Designing a minibinder against a Vibrio alpha-amylase-like domain

An arginine projected from a helix of the target, a charged residue in a site otherwise rich in aromatic rings, and hydrogen bonded to the backbone of the starting binder. The target was an alpha-amylase-like C-terminal domain-containing protein from Vibrio, and the binder was a helical minibinder of 71 residues. All structures and binding effects described here were computed, and none was measured.

Target sequence: MEASEWLPIYQKWIGIRKQYKALQSGSLQWLYCDEQVMVFVRQWKEEAIVVAFNLDEYERNVNLPLWQVGLNAKQLHQLLDKGEVVSGERHFSVNIPAMNCRIWQIE

Starting binder sequence: SKRKQIMTIAAIVFAYGDNVSEEEGLEFLKEMAESDLSDEEALEKLVDFLEKYGVKDLEEVREKFKKAMKN

Predicted complex (target, then binder):
Amino acid sequence: MEASEWLPIYQKWIGIRKQYKALQSGSLQWLYCDEQVMVFVRQWKEEAIVVAFNLDEYERNVNLPLWQVGLNAKQLHQLLDKGEVVSGERHFSVNIPAMNCRIWQIE
Amino acid sequence: SKRKQIMTIAAIVFAYGDNVSEEEGLEFLKEMAESDLSDEEALEKLVDFLEKYGVKDLEEVREKFKKAMKN
């Protein structure tokens, strides 16, 4: 991927950061991390945002144990693609596209 | 690969770079993408950048970067 291809992608991520306090001043906890997938959660008061990166050339399905960070979540609402909602209780099964990012608001 | 290296850097800057402005982050990413750096060289520049912006968890940054680059 050429350097110029990352600029609009990064700008889109920063646009999301500007809308959510948790991504500006929140705590940071790593929820899942291996050699291709990096997932963290940031929290500020009642606001919680999950960010996931997939560095693999293939899509990945990951089971996120949100209970481990003290969250009583019911839904994840995608912030990069409006309308996508993931439902769960203690664990959330999410899909992260190849060489891509997902950012969810926890509700 | 360079693609994986740059995406990993972007992810870490997004995760830890609370004090990094949009312009400064974009400039750093452009510089890193245009440079022909080994993974070790890229990591040291990433750590120096984040330290400049007050990031304290630099050992965690190193661990995350190194784990991502193992493959």
């Amino acid at each position: 991927m050429e350097a110029s291809e990352w600029l609009p992608i990064y700008q889109k991520w920063i646009g999301i950061r500007k809308q959510y306090k948790a991504l500006q001043s929140g705590s940071l906890q790593w929820l899942y991390c291996d050699e291709q997938v990096m997932v963290f959660v940031r929290q500020w008061k009642e606001e919680a945002i999950v960010v996931a990166f997939n560095l693999d050339e293939y899509e990945r399905n990951v089971n996120l144990p949100l209970w481990q960070v003290g969250l009583n979540a019911k839904q994840l609402h995608q912030l990069l693609d409006k309308g996508e909602v993931v439902s769960g209780e203690r664990h959330f099964s999410v899909n992260i596209p190849a060489m891509n990012c997902r950012i969810w608001q926890i509700e | 690969s360079k693609r994986k290296q740059i995406m990993t850097i972007a992810a870490i800057v997004f995760a830890y770079g609370d004090n990094v402005s949009e312009e400064e982050g974009l400039e750093f990413l452009k510089e890193m993408a245009e440079s022909d750096l080994s993974d070790e060289e890229a990591l040291e520049k990433l750590v120096d950048f984040l330290e400049k912006y007050g990031v304290k968890d630099l050992e965690e940054v190193r661990e995350k970067f190194k784990k991502a680059m193992k493959n």

Each design was made from the best so far, called the working design, and compared with it.

The first design changed glutamate 60 to asparagine and lysine 67 to glutamate in binder helix 4. Glu60 had hydrogen bonded to target Trp30, while Lys67 had touched target Asp34 and bonded to the Cys33 backbone. The prediction was essentially unchanged, and neither replacement was kept. Both hydrogen bonds disappeared, which suggested that they contributed little.

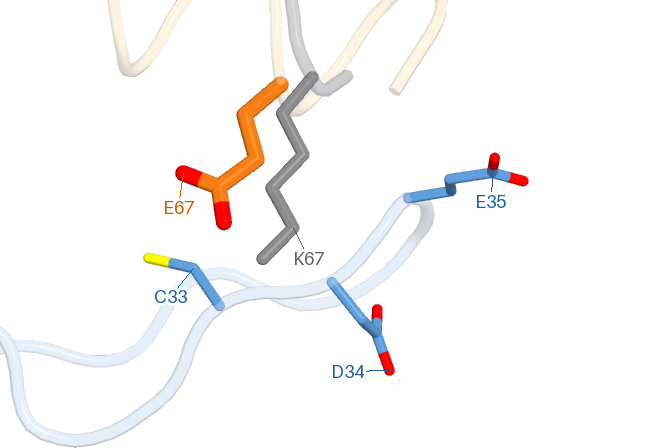
Lysine 67 to glutamate near target Cys33, Asp34 and Glu35, with the old side chain gray, the new one orange and target residues blue. These views use one predicted model apiece and draw its polar contacts as dashes; the discussion ignores those that don't recur across predictions.

In binder helix 1, the next design changed isoleucine 6 to valine and methionine 7 to tryptophan. The isoleucine had rested on target Trp6, and the methionine on Leu55, Met99 and Asn100. The pair came out level and was set aside. The valine met target Met1 and the tryptophan lay against Ile9, Trp13 and Met99, apparently an even trade of contacts.

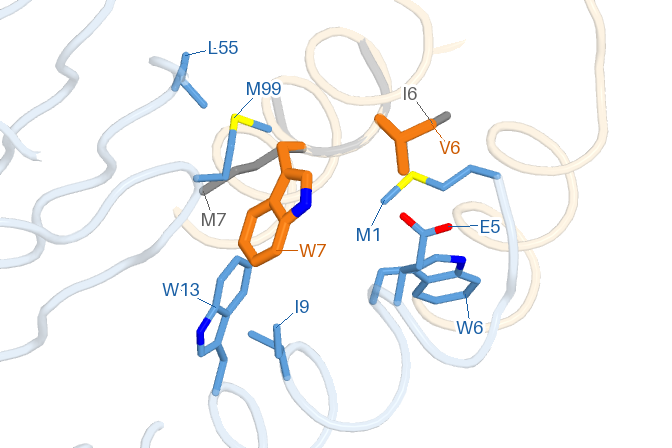
Methionine 7 to tryptophan and isoleucine 6 to valine, near target Met1, Trp6, Ile9, Trp13 and Met99.

Methionine 7 to arginine altered the same contact with target Leu55, Met99 and Asn100. It came out ahead in the prediction and entered the working design. The arginine lay along target Trp6 and Met99, and binder Ile12 gained contact with target Met38. A positive side chain can interact well with an aromatic ring, which may explain the gain.

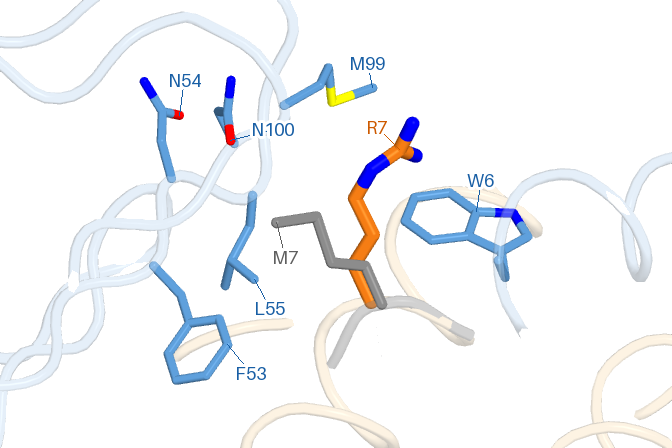
Methionine 7 to arginine among target Trp6, Leu55, Met99 and Asn100.

Next came phenylalanine 14 to methionine in helix 1, where the ring had nestled among target Trp13, Ile14, Arg17, Val51, Phe53 and Ile103. This was computed to be strongly unfavorable, so phenylalanine stayed. The methionine touched target Tyr10, Trp13 and Ile14 but none of the strand residues, and the binder shifted. In this sequence, the ring probably helped hold the helix in place.

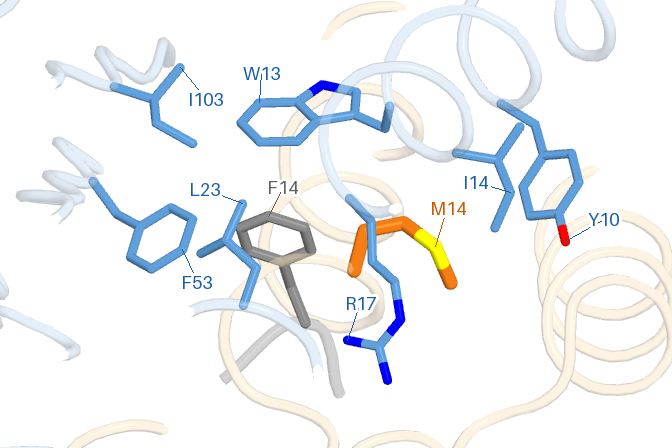
Phenylalanine 14 to methionine, with target Tyr10, Trp13, Ile14, Phe53 and Ile103.

Alanine 11 to leucine was paired with valine 13 to tyrosine, at helix 1 positions that had touched target Phe53 and Tyr10 respectively. The design came out behind in the prediction and was dropped. The leucine reached target Trp30, Met38, Phe40 and Phe53, while the tyrosine left Tyr10 and made a backbone hydrogen bond to Arg17. The added bulk may have disturbed neighboring packing, since binder Ile12 lost target Met38.

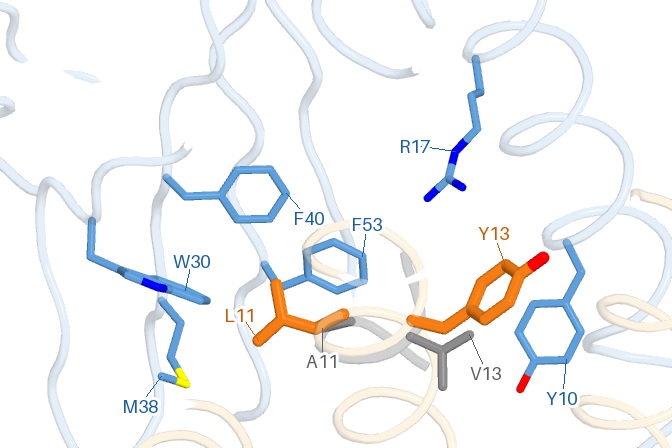
Alanine 11 to leucine and valine 13 to tyrosine, near target Tyr10, Arg17, Met38 and Phe53.

Another design changed threonine 8 to valine in helix 1 and lysine 64 to methionine in helix 4. The threonine had only grazed target Met38 and Leu55, and the lysine had leaned on Trp30 and Cys33. Together they were expected to help, and both were carried forward. The valine settled against target Met38 and Leu55, and the methionine kept the lysine's partners. Nonpolar side chains plausibly suited these hydrophobic patches better, though the credit could not be divided.

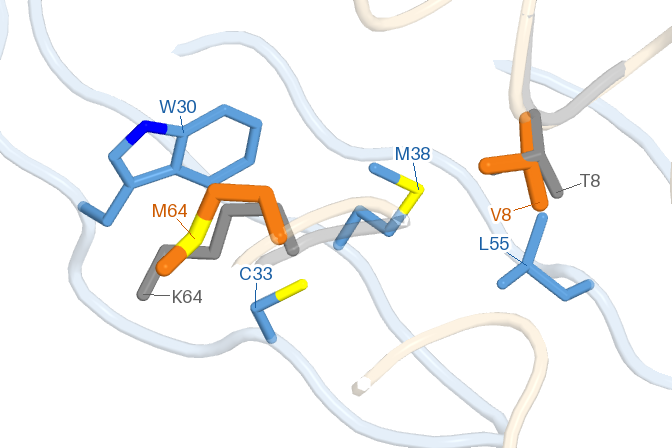
Lysine 64 to methionine and threonine 8 to valine, with target Trp30, Cys33, Met38 and Leu55.

Valine 8 to tryptophan was then combined with aspartate 18 to isoleucine. The valine had sat on target Met38 and Leu55, and the aspartate, in the loop after helix 1, had formed a salt bridge with target Arg42. This design fell far behind in the prediction and was discarded. The tryptophan kept the same partners, while the isoleucine touched Arg42 without pairing with its charge. Either the lost bridge or crowding by the larger ring could have been responsible.

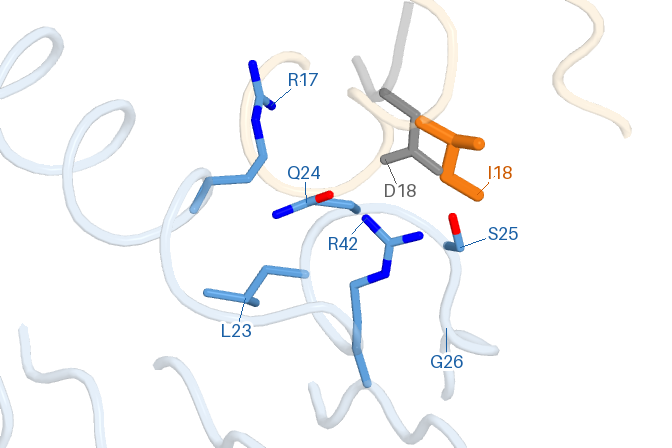
Aspartate 18 to isoleucine beside target Arg17 and Arg42.

In binder helix 2, leucine 26 to isoleucine came with leucine 29 to tyrosine. Both leucines had touched target Tyr10, and the first also Leu7 and Gln11. The pair was computed to be highly unfavorable and was not kept. The isoleucine traded target Gln11 for Ile14, and the tyrosine added Trp6 and Leu7. Binder Val8 and Ile12 both lost target Met38, so reshaping helix 2 may have unsettled helix 1.

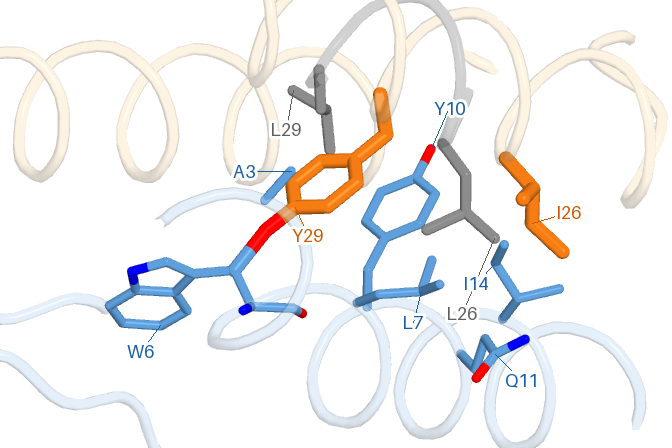
Leucine 26 to isoleucine and leucine 29 to tyrosine, near target Trp6, Leu7, Tyr10 and Ile14.

Lysine 67 to glutamine changed a helix 4 residue resting on target Cys33. It made no real difference to the prediction, and lysine remained. The glutamine kept that contact and added a hydrogen bond between its backbone and that of target Glu35. The position seemed indifferent to charge.

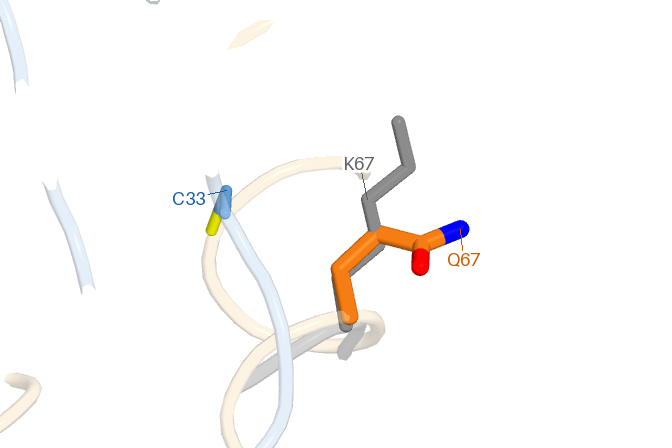
Lysine 67 to glutamine next to target Cys33.

The following design changed valine 13 to tyrosine and aspartate 18 to threonine, residues that had touched target Tyr10 and paired with Arg42 respectively. It was expected to hurt badly, and the working design stood. The binder shifted, placing the tyrosine on target Met38 and Phe53, while the threonine made backbone hydrogen bonds to Arg17 and Arg42. These may have been poor substitutes for the salt bridge, although the tyrosine was also suspect.

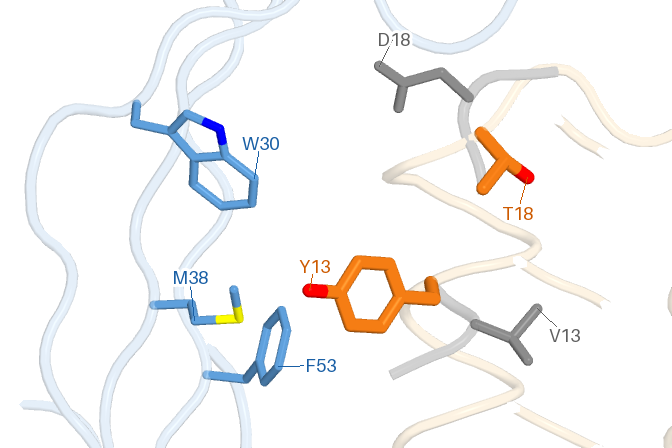
Aspartate 18 to threonine and valine 13 to tyrosine, with the old binder laid onto the new pose near target Trp30, Met38 and Phe53.

Valine 8 to tryptophan was next tried with lysine 70 to arginine, near the binder's C terminus. The valine had contacted target Met38 and Leu55, and the lysine Glu35. The prediction put this design far behind, and it was dropped. The tryptophan added target Gln36, the arginine found no lasting partner, and binder Lys4 lost its hold on target Glu35 and Leu55. Both designs with tryptophan here fared poorly, hinting at limited room, but neither isolated it.

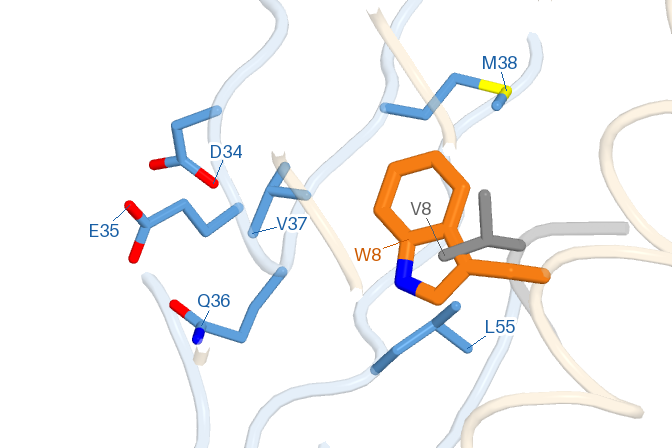
Valine 8 to tryptophan among target Glu35, Gln36, Met38 and Leu55.

Aspartate 18 to lysine, made alone, reversed the charge that had paired with target Arg42. It was computed to be very unfavorable, so aspartate was retained. The lysine merely brushed target Arg17, Gln24, Gly26 and Arg42. Nearby arginines probably repelled it, and a need for negative charge would fit all the replacements tried here.

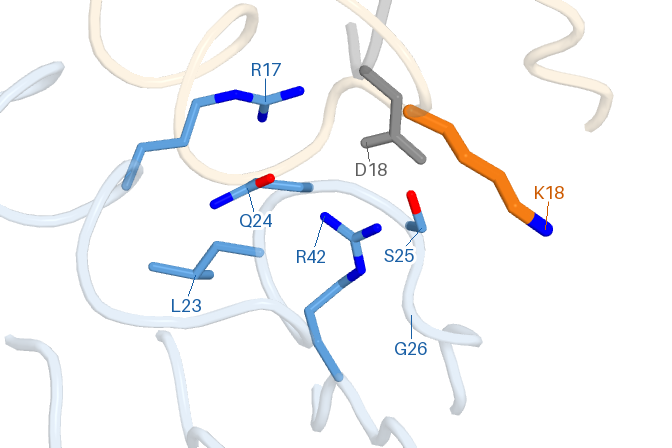
Aspartate 18 to lysine near target Arg17, Gln24, Gly26 and Arg42.

Methionine 64 to isoleucine altered the helix 4 residue lying on target Trp30 and Cys33. The predicted effect was neutral, and methionine stayed. The isoleucine held the same partners, suggesting that this patch accepted either hydrophobic shape.

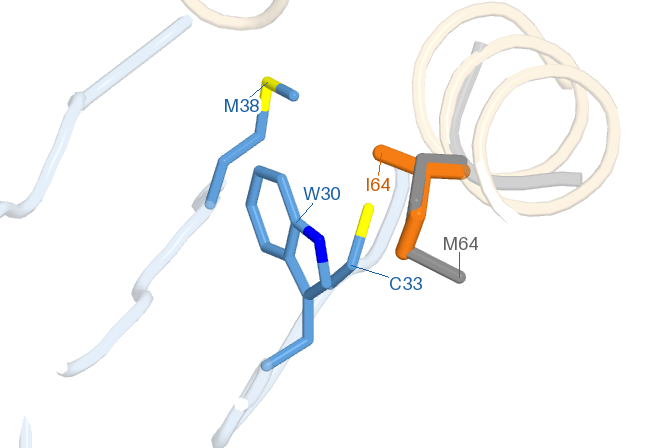
Methionine 64 to isoleucine, with target Trp30, Cys33 and Met38.

Back in helix 2, leucine 26 to tyrosine accompanied lysine 30 to alanine. The leucine had touched target Leu7, Tyr10 and Gln11, whereas the lysine had scarcely reached Ala3. This design came out about even and was not adopted. The tyrosine still covered target Leu7 and Tyr10, and the alanine made no stable contact, so little of importance seemed to have changed.

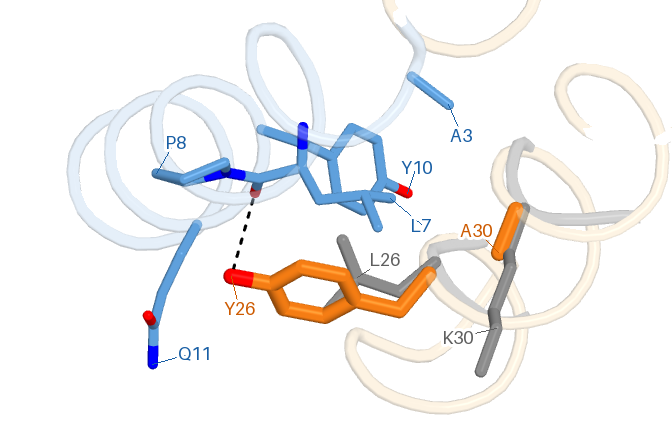
Leucine 26 to tyrosine and lysine 30 to alanine, near target Ala3, Leu7, Tyr10 and Gln11.

Arginine 7 to tryptophan was combined with phenylalanine 14 to methionine in helix 1. The arginine had lain on target Trp6 and Met99, bonding to the latter's backbone, and the phenylalanine had touched Trp13, Arg17, Val51 and Ile103. The pair came out ahead in the prediction and joined the working design. The tryptophan spread across target Glu5, Trp6, Ile9, Phe53, Met99 and Asn100, and the methionine met Tyr10, Trp13 and Phe53. Binder Arg3 also gained a salt bridge with target Glu5.

Earlier, this tryptophan had been part of a neutral design, and this methionine alone had been strongly unfavorable. Perhaps the broad ring now anchored the helix well enough for a flexible side chain to serve at position 14. Other positions also differed between those designs, so the explanation remained tentative.

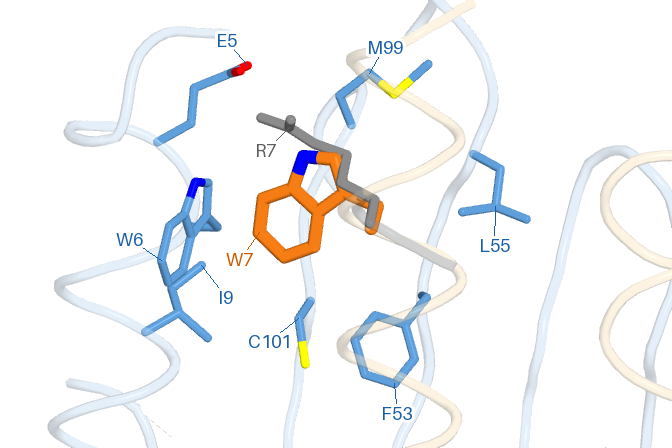
Arginine 7 to tryptophan among target Glu5, Trp6, Ile9, Phe53 and Met99.

Leucine 29 to lysine changed a helix 2 residue set against target Trp6 and Tyr10. It was expected to hurt greatly and was rejected. The lysine touched the same rings, but the binder shifted and its Arg3 lost the bridge to target Glu5. The cost of partly burying a charge was a likely cause.

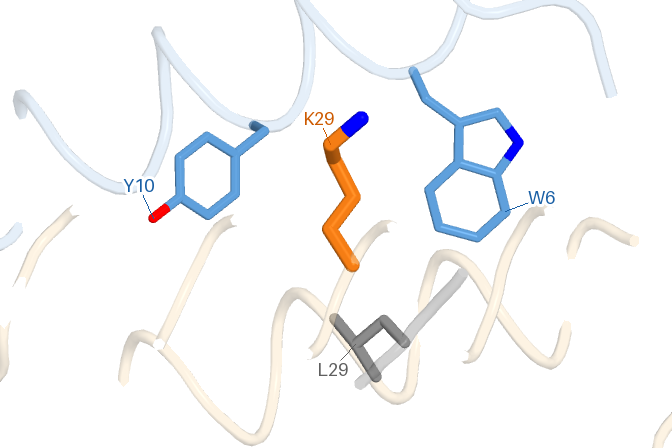
Leucine 29 to lysine beside target Trp6 and Tyr10.

Alanine 11 to isoleucine was tried with lysine 30 to tryptophan. The alanine had touched target Met38 and Phe53, and the lysine by now Trp6 and Leu7. The combination was computed to be unfavorable and was left out. The isoleucine added target Leu55, the tryptophan lay on Ala3 and Trp6, and binder Lys4 lost target Leu55. Crowding at position 11 was again possible but unproven.

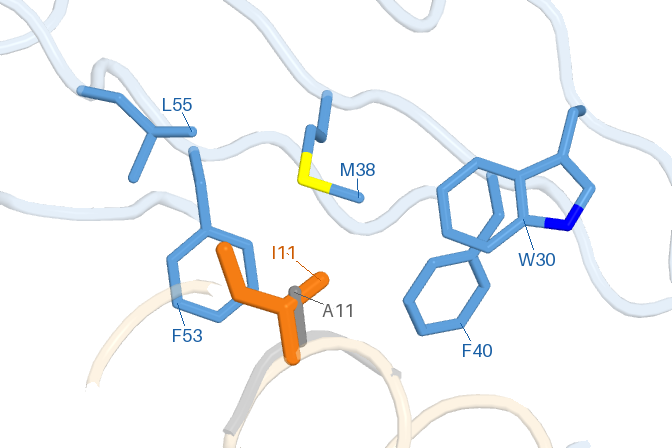
Alanine 11 to isoleucine near target Met38, Phe53 and Leu55.

The best design overall carried methionine 7 to tryptophan, threonine 8 to valine, phenylalanine 14 to methionine and lysine 64 to methionine. It came out far ahead of the start in the prediction, with a confidently modelled interface.

Final binder sequence: SKRKQIWVIAAIVMAYGDNVSEEEGLEFLKEMAESDLSDEEALEKLVDFLEKYGVKDLEEVREMFKKAMKN

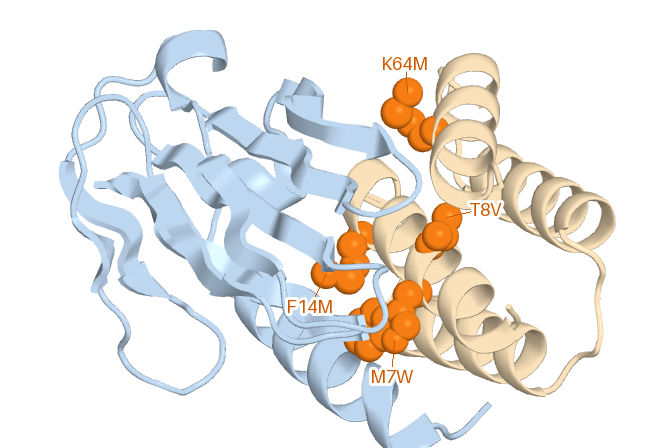
The whole final complex, with the target pale blue, the binder pale orange and side chains that differ from the start as orange spheres.

The predictions favored a binder whose first helix laid a hydrophobic face across the target's helix and strands. That face had Trp7 together with Met14 against target Trp6, Trp13 and Phe53, and a compact Val8 against target Met38 and Leu55. Around it, they favored an acidic binder Asp18 opposite target Arg42, a nonpolar Leu29 on target Trp6 and Tyr10, and methionine or isoleucine at position 64 on target Trp30 and Cys33. Binder positions 60 and 67 tolerated the polar replacements tried.

The clearest things to avoid were lysine at binder positions 18 and 29, and methionine at 14 as a lone replacement while position 7 held arginine. Larger side chains at 8, 11 and 13, and isoleucine at 26 with tyrosine at 29, also appeared in disfavored designs, though that evidence came only from paired replacements.